# Editing a minibinder against a DUF2190 family protein

The target was a DUF2190 family protein from Chitinophagaceae.

Target sequence: MLNQIQSGYSLQLAAPADGVVGGQMYGVGNFIGVVVADAAEGEQFTLVIKGAFDAVKKKAGEAWSQGDALYYSADDGLTKTAGADPVLPLAGYAYADAASADVVGSILLK

Starting binder sequence: HLPLRRALAAIERRGFRITAPSEREKRNLFWFRVRVRAADGRRVDVEGVIRRLGPRAVRLIFVEAPKGLSLREVRAHRRRMERAARRAARAA

Backbone model:
Amino acid sequence: MLNQIQSGYSLQLAAPADGVVGGQMYGVGNFIGVVVADAAEGEQFTLVIKGAFDAVKKKAGEAWSQGDALYYSADDGLTKTAGADPVLPLAGYAYADAASADVVGSILLK
Amino acid sequence: HLPLRRALAAIERRGFRITAPSEREKRNLFWFRVRVRAADGRRVDVEGVIRRLGPRAVRLIFVEAPKGLSLREVRAHRRRMERAARRAARAA
């Protein structure tokens, strides 16, 4: 592929002010994914934007059914509520059910 | 699972609060939260999950970067907690 940059399953980004930790979710606009490894502010890190991941932050108080659309909030984690002002970006779909009280869940990234 | 119970107990003895999993979290995921002191003296909450990788092995997965800790502090706390949990799970 003469004009292909990469496979499109990951991005290289600069870490924000508080850094990132491996396994956390992270978003830049509509690019939502899981961080591969820890990075300090300004260091490059890999964001995986395809695949299924467990142990990602879930907004407590919402039960998930497998297949539910999940939206990303930096403050609350994944939520079923896209909201308004602003509308949260779609991150993917619930990979499995999750109980209302659960604080982590599983996602299949869009 | 006896080694997992020992690992969780070791973490709790260090002042960590662990929430028991729901029925779905019986995939060996346990939420933890602990307050630690940063190098500048501030108290910072660290939270994440404890994942069982095998009969005697656990891993701590942070769900977000703890505000107010440097990466070095985050790695040190994570390493210390994982060692303590692994040691307790392997003890006979």

All structures and effects on binding described here were predicted by computer, not measured in a laboratory.

## Glu25Leu, Leu29Met, Arg78Tyr

Putting leucine in place of the binder's Glu25, methionine in place of Leu29 and tyrosine in place of Arg78 was a predicted loss for binding. The starting design remained the current lead. Its loop residue Glu25 sat near the like-charged target Asp102, strand residue Leu29 rested on target Ala55, and helical Arg78 formed a salt bridge with target Asp38. Relieving the repulsion may not have repaid the other changes, but the mutant could not be placed reliably on the target.

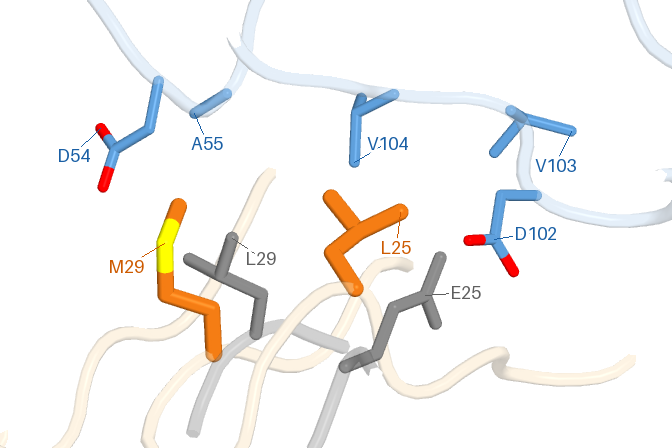
Leucine at 25 and methionine at 29, overlaid on the lead's pose near target Ala55 and Asp102, with old side chains gray, new ones orange and target residues blue. Only one of the repeated predictions is pictured each time, with dashes for its possible hydrogen bonds; some don't hold up in repeat predictions, and the text doesn't count them.

## Arg51Tyr, Leu71Asn, Val74Tyr

Tyrosine in place of Arg51, asparagine in place of Leu71 and tyrosine in place of Val74 rendered the binder less potent in the prediction. Strand residue Arg51 had paired with target Asp54. In the second helix, Leu71 had lain against target Asp38, Ala39 and Ala40, while Val74 grazed target Val21. The mutant's pose was uncertain, but losing both a charge partner and a nonpolar contact plausibly hurt.

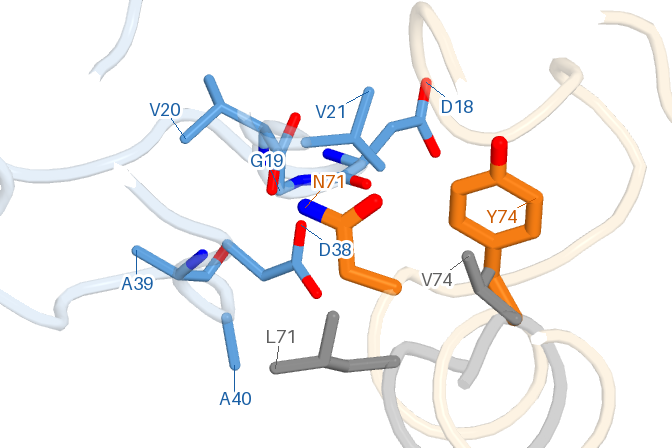
Asparagine at 71 and tyrosine at 74, overlaid on the lead's pose near target Val21 and Asp38 to Ala40.

## Arg24Ile, Glu25Val

Relative to the current lead, isoleucine in place of Arg24 and valine in place of Glu25 reduced predicted binding. Both loop residues had been near target Asp102, the arginine only brushing it. No trustworthy pose emerged. Again, removing Glu25's repulsion was not enough, perhaps because oily side chains suited this polar spot poorly.

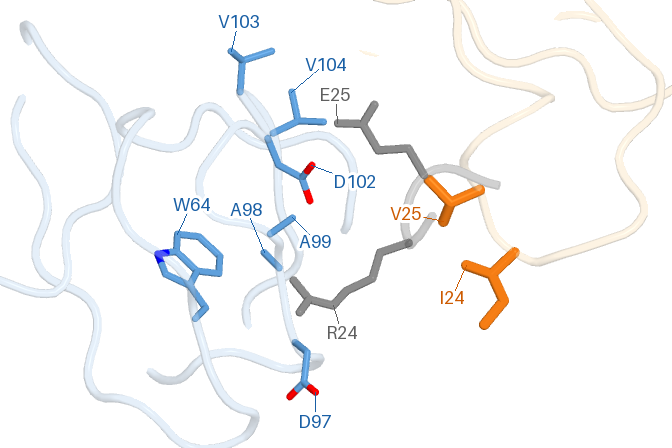
Isoleucine at 24 and valine at 25, overlaid on the lead's pose near target Asp97 and Asp102.

## Arg51Ser, Arg78Asn

With serine in place of Arg51 and asparagine in place of Arg78, predicted binding went down. The arginines had formed salt bridges with target Asp54 and Asp38, respectively. Short, neutral side chains offer neither their reach nor their charge, which may explain why no dependable pose was found.

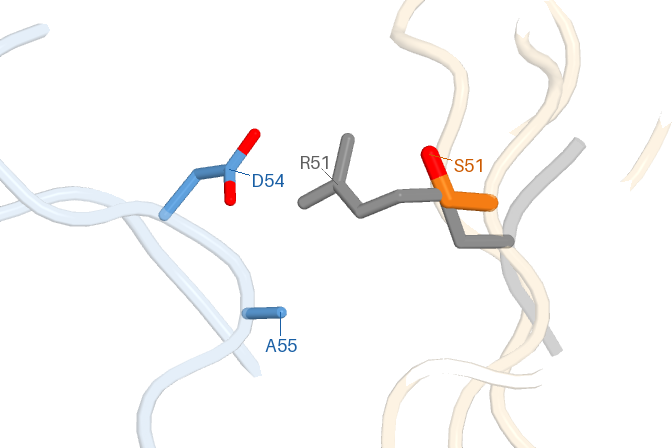
Serine at 51, overlaid on the lead's pose near target Asp54 and Ala55.

## Arg51Ala, Glu64Gln, Lys67Asp

The complex with alanine in place of Arg51, glutamine in place of Glu64 and aspartate in place of Lys67 was predicted to be looser than the current lead's. The original residues had paired with target Asp54, Lys57 and Asp18, respectively. The edits neutralized Arg51 and Glu64 and reversed the charge at loop position 67, probably spoiling the electrostatic match, though the mutant's placement was unresolved.

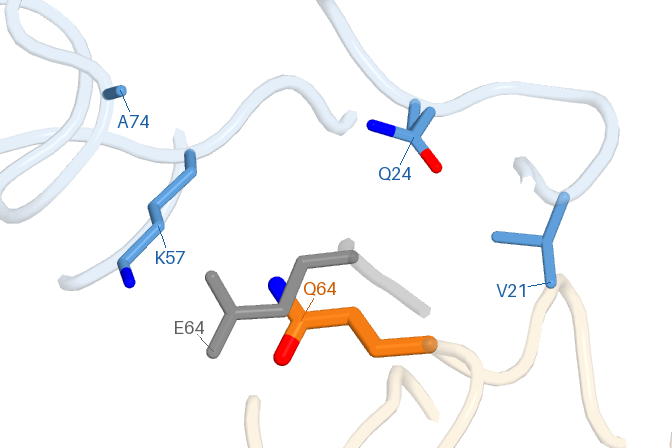
Glutamine at 64, overlaid on the lead's pose near target Gln24 and Lys57.

## Arg24Glu, Phe62Glu

Glutamate in place of both Arg24 and Phe62 was a computed loss for binding. Arg24 had skirted target Asp102, and loop residue Phe62 had covered target Val21. The pose was doubtful, but an acid would likely suit neither a negative neighbor nor a nonpolar one.

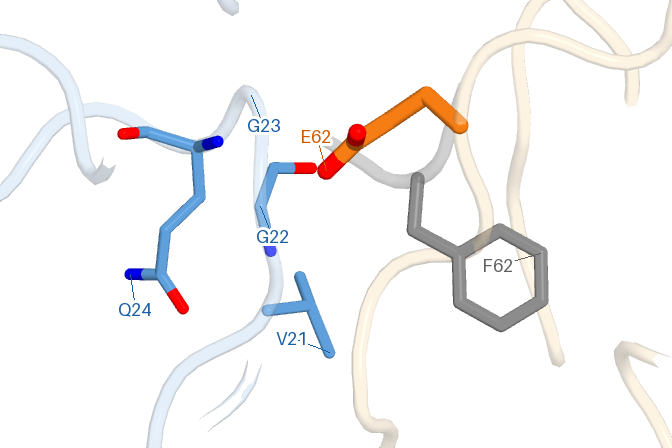
Glutamate at 62, overlaid on the lead's pose near target Val21 to Gln24.

## Ala65Glu, Leu71His, Arg78Leu

Glutamate in place of Ala65, histidine in place of Leu71 and leucine in place of Arg78 lowered the binder's expected potency. Loop residue Ala65 had made a backbone hydrogen bond with target Gln24. The helix edits disturbed both the nonpolar cover over target Asp38 to Ala40 and Arg78's salt bridge. Without a reliable pose, no single edit could be blamed.

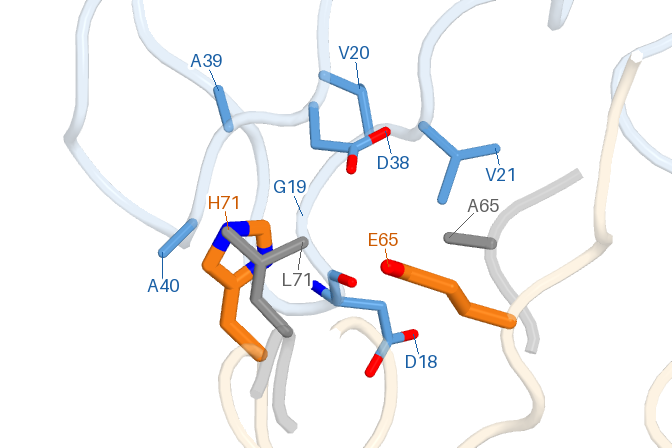
Glutamate at 65 and histidine at 71, overlaid on the lead's pose near target Val21 and Asp38 to Ala40.

## Glu64Tyr, Arg78Tyr

What tyrosine in place of both Glu64 and Arg78 did to predicted binding was reduce it. Neutral rings could presumably not replace the salt bridges to target Lys57 and Asp38, and the binding arrangement became uncertain.

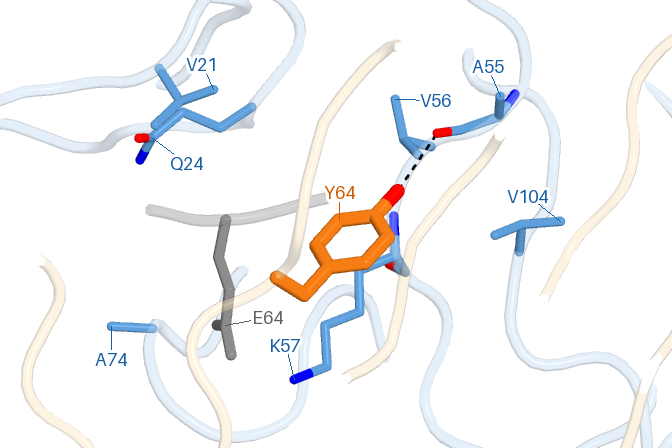
Tyrosine at 64 near target Val56 and Lys57.

## Val63Asp, Ala65Ile

With aspartate in place of Val63 and isoleucine in place of Ala65, computed binding fell below the current lead's. In this loop, Val63 had leaned on target Lys57 and Ala65 had hydrogen-bonded to target Gln24. An acid near a lysine might seem attractive, but charged groups are costly to bury. No convincing pose was available to test that explanation.

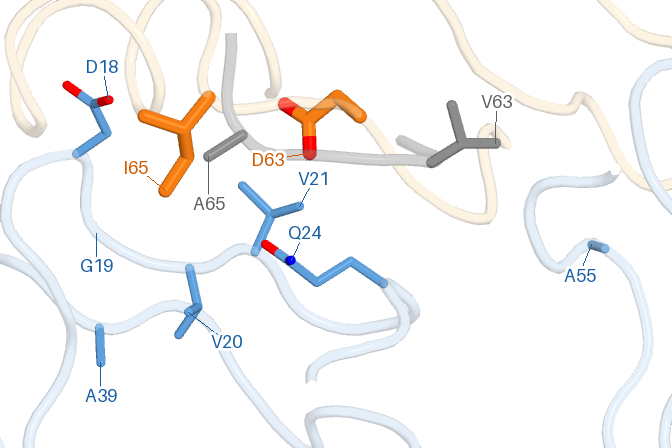
Aspartate at 63 and isoleucine at 65, overlaid on the lead's pose near target Val21, Gln24 and Ala55.

## Ile61Leu, Lys67Arg, Leu71Asp

Leucine in place of Ile61, arginine in place of Lys67 and aspartate in place of Leu71 gave a complex predicted to be looser. Strand residue Ile61 had no consistent target contact, and arginine preserved the charge facing target Asp18. The pose was unreliable, but the likeliest culprit was Asp71, an acid where leucine had packed against target Asp38.

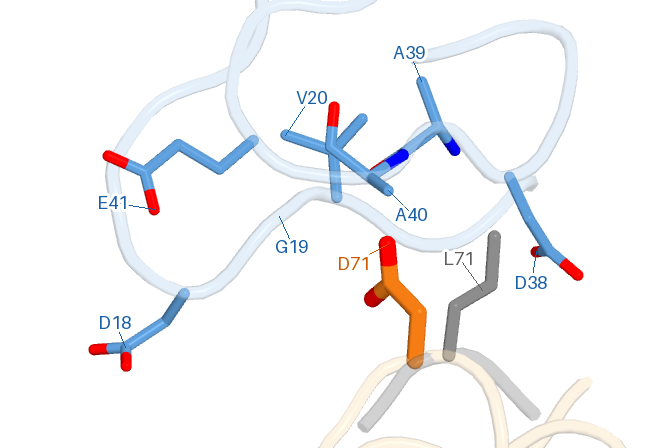
Aspartate at 71, overlaid on the lead's pose near target Asp38 to Glu41.

## Ile61Val, Gly68Asp

Valine in place of Ile61 and aspartate in place of Gly68 were a modelled loss for binding. Only Gly68 had a target contact, a glancing one with target Asp18. Aspartate might have repelled that residue or restricted the loop, but the mutant's position remained unclear.

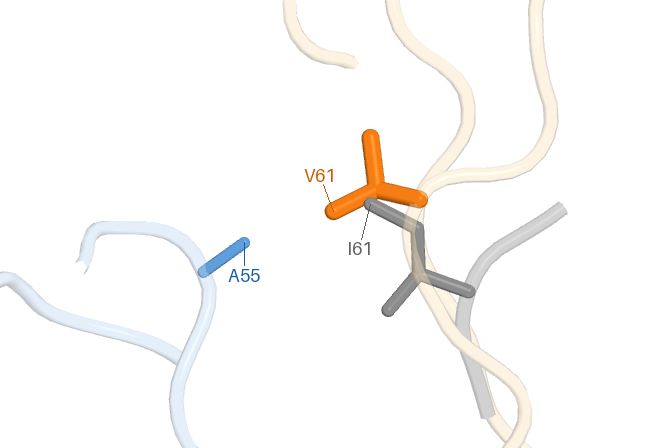
Valine at 61 near target Ala55.

## Val63Asn, Ala65Ile

Asparagine in place of Val63 and isoleucine in place of Ala65 rendered the binder far more potent in the prediction, and this mutant became the current lead. Asn63 kept the packing against target Lys57 and added a hydrogen bond to the backbone of target Ala55. Ile65 exchanged the bond to target Gln24 for packing across target Gly19, Val20 and Val21, a good surface for a branched hydrocarbon.

Elsewhere on the binder, Phe62 lost its packing on target Val21, Leu29 shifted from target Ala55 to Asp54, and Arg75 added packing to its salt bridge with target Asp38.

The earlier Asp63 mutant also carried Ile65, so asparagine versus aspartate decided between those two outcomes. A neutral amide can donate a hydrogen bond to a backbone carbonyl, whereas a carboxylate cannot, which probably mattered. The isoleucine's own contribution was not isolated.

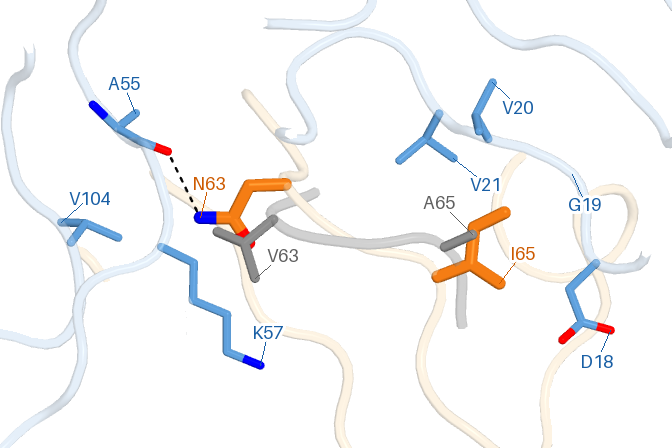
Asparagine at 63 and isoleucine at 65 near target Gly19 to Val21, Ala55 and Lys57.

## Arg27Ala, Asn63Glu, Glu64Met

Relative to the current lead, alanine in place of Arg27, glutamate in place of Asn63 and methionine in place of Glu64 sharply reduced predicted binding. Loop residue Arg27 had only grazed target Ala96. The other edits removed the amide bonding to target Ala55 and the acid pairing with target Lys57, likely the greater losses, although no pose was credible.

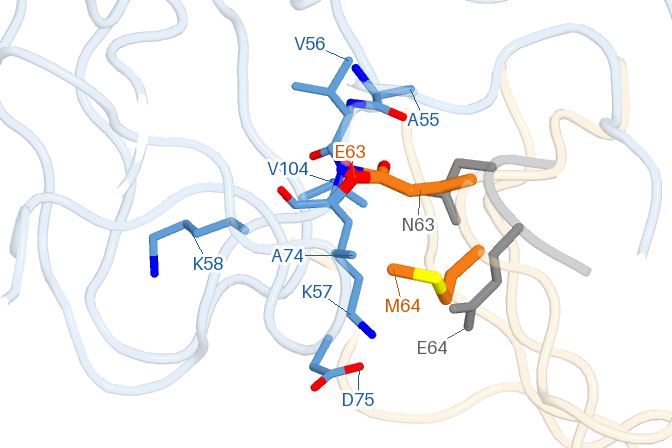
Glutamate at 63 and methionine at 64 near target Ala55 to Lys58.

## Ala7Pro, Ala76Arg

With proline in place of Ala7 and arginine in place of Ala76, predicted binding went down. Neither helical position touched the target consistently, before or after. Binder Ile61 gained packing on target Gly23, while Leu29 lost target Asp54. Proline disrupts helices, so the effect may have come through the binder's fold.

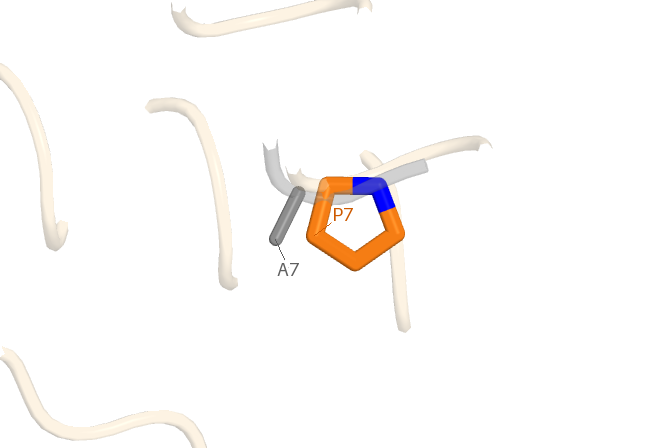
Proline at 7, with no target residue close enough to draw.

## Asp40Ser, Ile65Lys, His77Phe

The complex with serine in place of Asp40, lysine in place of Ile65 and phenylalanine in place of His77 was predicted to be looser. Positions 40 and 77 made no lasting target contact. Lys65 hydrogen-bonded to the backbone of target Asp18 and packed on that residue and Val21, but gave up target Gly19 and Val20.

Binder Phe62 regained target Val21, yet Asn63 lost its hydrogen bond, Leu29 left target Asp54, and Glu25 approached that like charge. The new hydrogen bond apparently did not repay these losses.

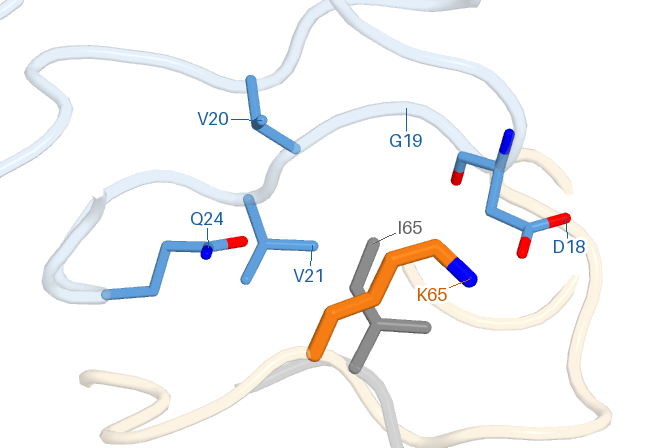
Lysine at 65 near target Asp18 to Val21.

## Val49Leu, Phe62Gln

Leucine in place of Val49 and glutamine in place of Phe62 were a large predicted loss for binding. Strand residue Val49 had fitted against target Ala55 and Val104, while Phe62 only skimmed target Val21, Gly22 and Gln24. Leucine may have crowded the fit, or the ring may have supported its loop. With the pose in doubt, both explanations stayed open.

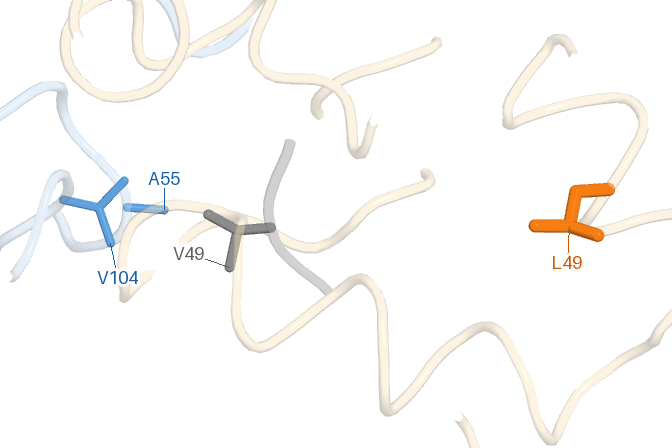
Leucine at 49, overlaid on the lead's pose near target Ala55 and Val104.

## Phe30Leu, Gly54Ser, Ala76Arg

Leucine in place of Phe30, serine in place of Gly54 and arginine in place of Ala76 greatly raised the binder's predicted potency, making this mutant the current lead, with Asn63 and Ile65 retained. Neither the two strand positions nor the helical one contacted the target steadily, before or after. Binder Leu29, next to an edited residue, regained target Ala55, but the contacts hardly explained so large a gain. Arg76's presence here suggested that proline had been the trouble in the earlier pairing.

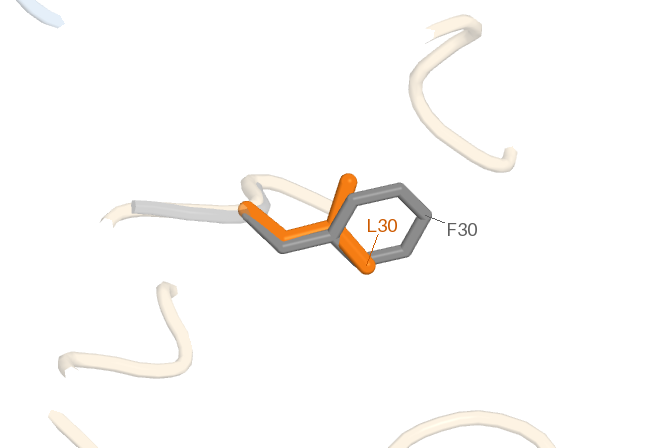
Leucine at 30, with no target residue near enough to show.

## Arg6Glu, Ser22Ala

Glutamate in place of Arg6 and alanine in place of Ser22 did essentially nothing to predicted binding, and were not kept. Neither the helix position nor the loop position engaged the target. Binder Glu64 lost its packing on target Lys57 at no evident cost.

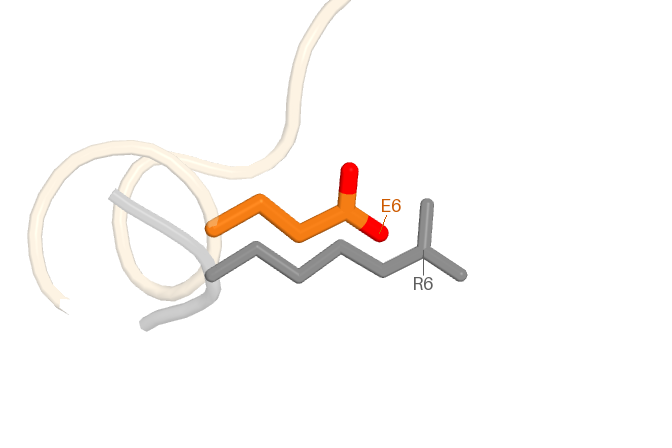
Glutamate at 6, too far from the target for any of its residues to appear.

## Arg6Glu, Arg17Pro, Ala39Arg

With glutamate in place of Arg6, proline in place of Arg17 and arginine in place of Ala39, predicted binding fell below the current lead's. None made a steady target contact, but binder Leu29 lost target Ala55. Since Glu6 had been tolerated in the preceding mutant, the two loop edits were the likelier cause, presumably acting indirectly.

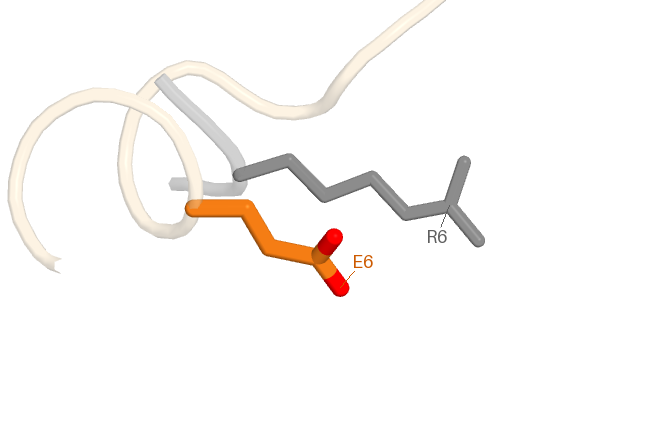
Glutamate at 6, with no target residue in drawing range.

## What the target wants from a binder

The best design carried Leu30, Ser54, Asn63, Ile65 and Arg76. It was predicted to bind far better than the starting design, through a confidently modelled interface.

Final binder sequence: HLPLRRALAAIERRGFRITAPSEREKRNLLWFRVRVRAADGRRVDVEGVIRRLSPRAVRLIFNEIPKGLSLREVRRHRRRMERAARRAARAA

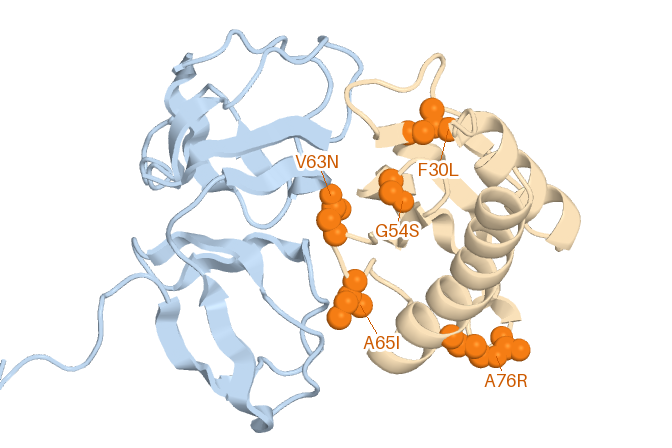
The final complex, with the target pale blue, the binder pale orange and side chains that differ from the start as orange spheres.

The predictions favored matched charges: binder Arg51 against target Asp54, Arg75 and Arg78 against target Asp38, Lys26 against target Asp102, and Glu64 against target Lys57. They also favored hydrogen bonds to the target's backbone, from binder Arg27 to Asp97 and from a neutral amide at binder position 63 to Ala55.

Nonpolar side chains supplied most of the remaining contact. Binder Leu29, Trp31, Val49 and Ile61 covered the patch formed by target Ala55, Val103 and Val104. Binder Ile65 lay across target Gly19 to Val21, and Leu71 across target Asp38 to Ala40.

The predictions disfavored mutants that removed the salt bridges at binder positions 51, 64 or 78, put an acid at 63, a charge at 65 or a polar residue at 71, or introduced proline. Because edits always came in groups, these are patterns rather than verdicts on single residues, and positions away from the interface also deserve attention.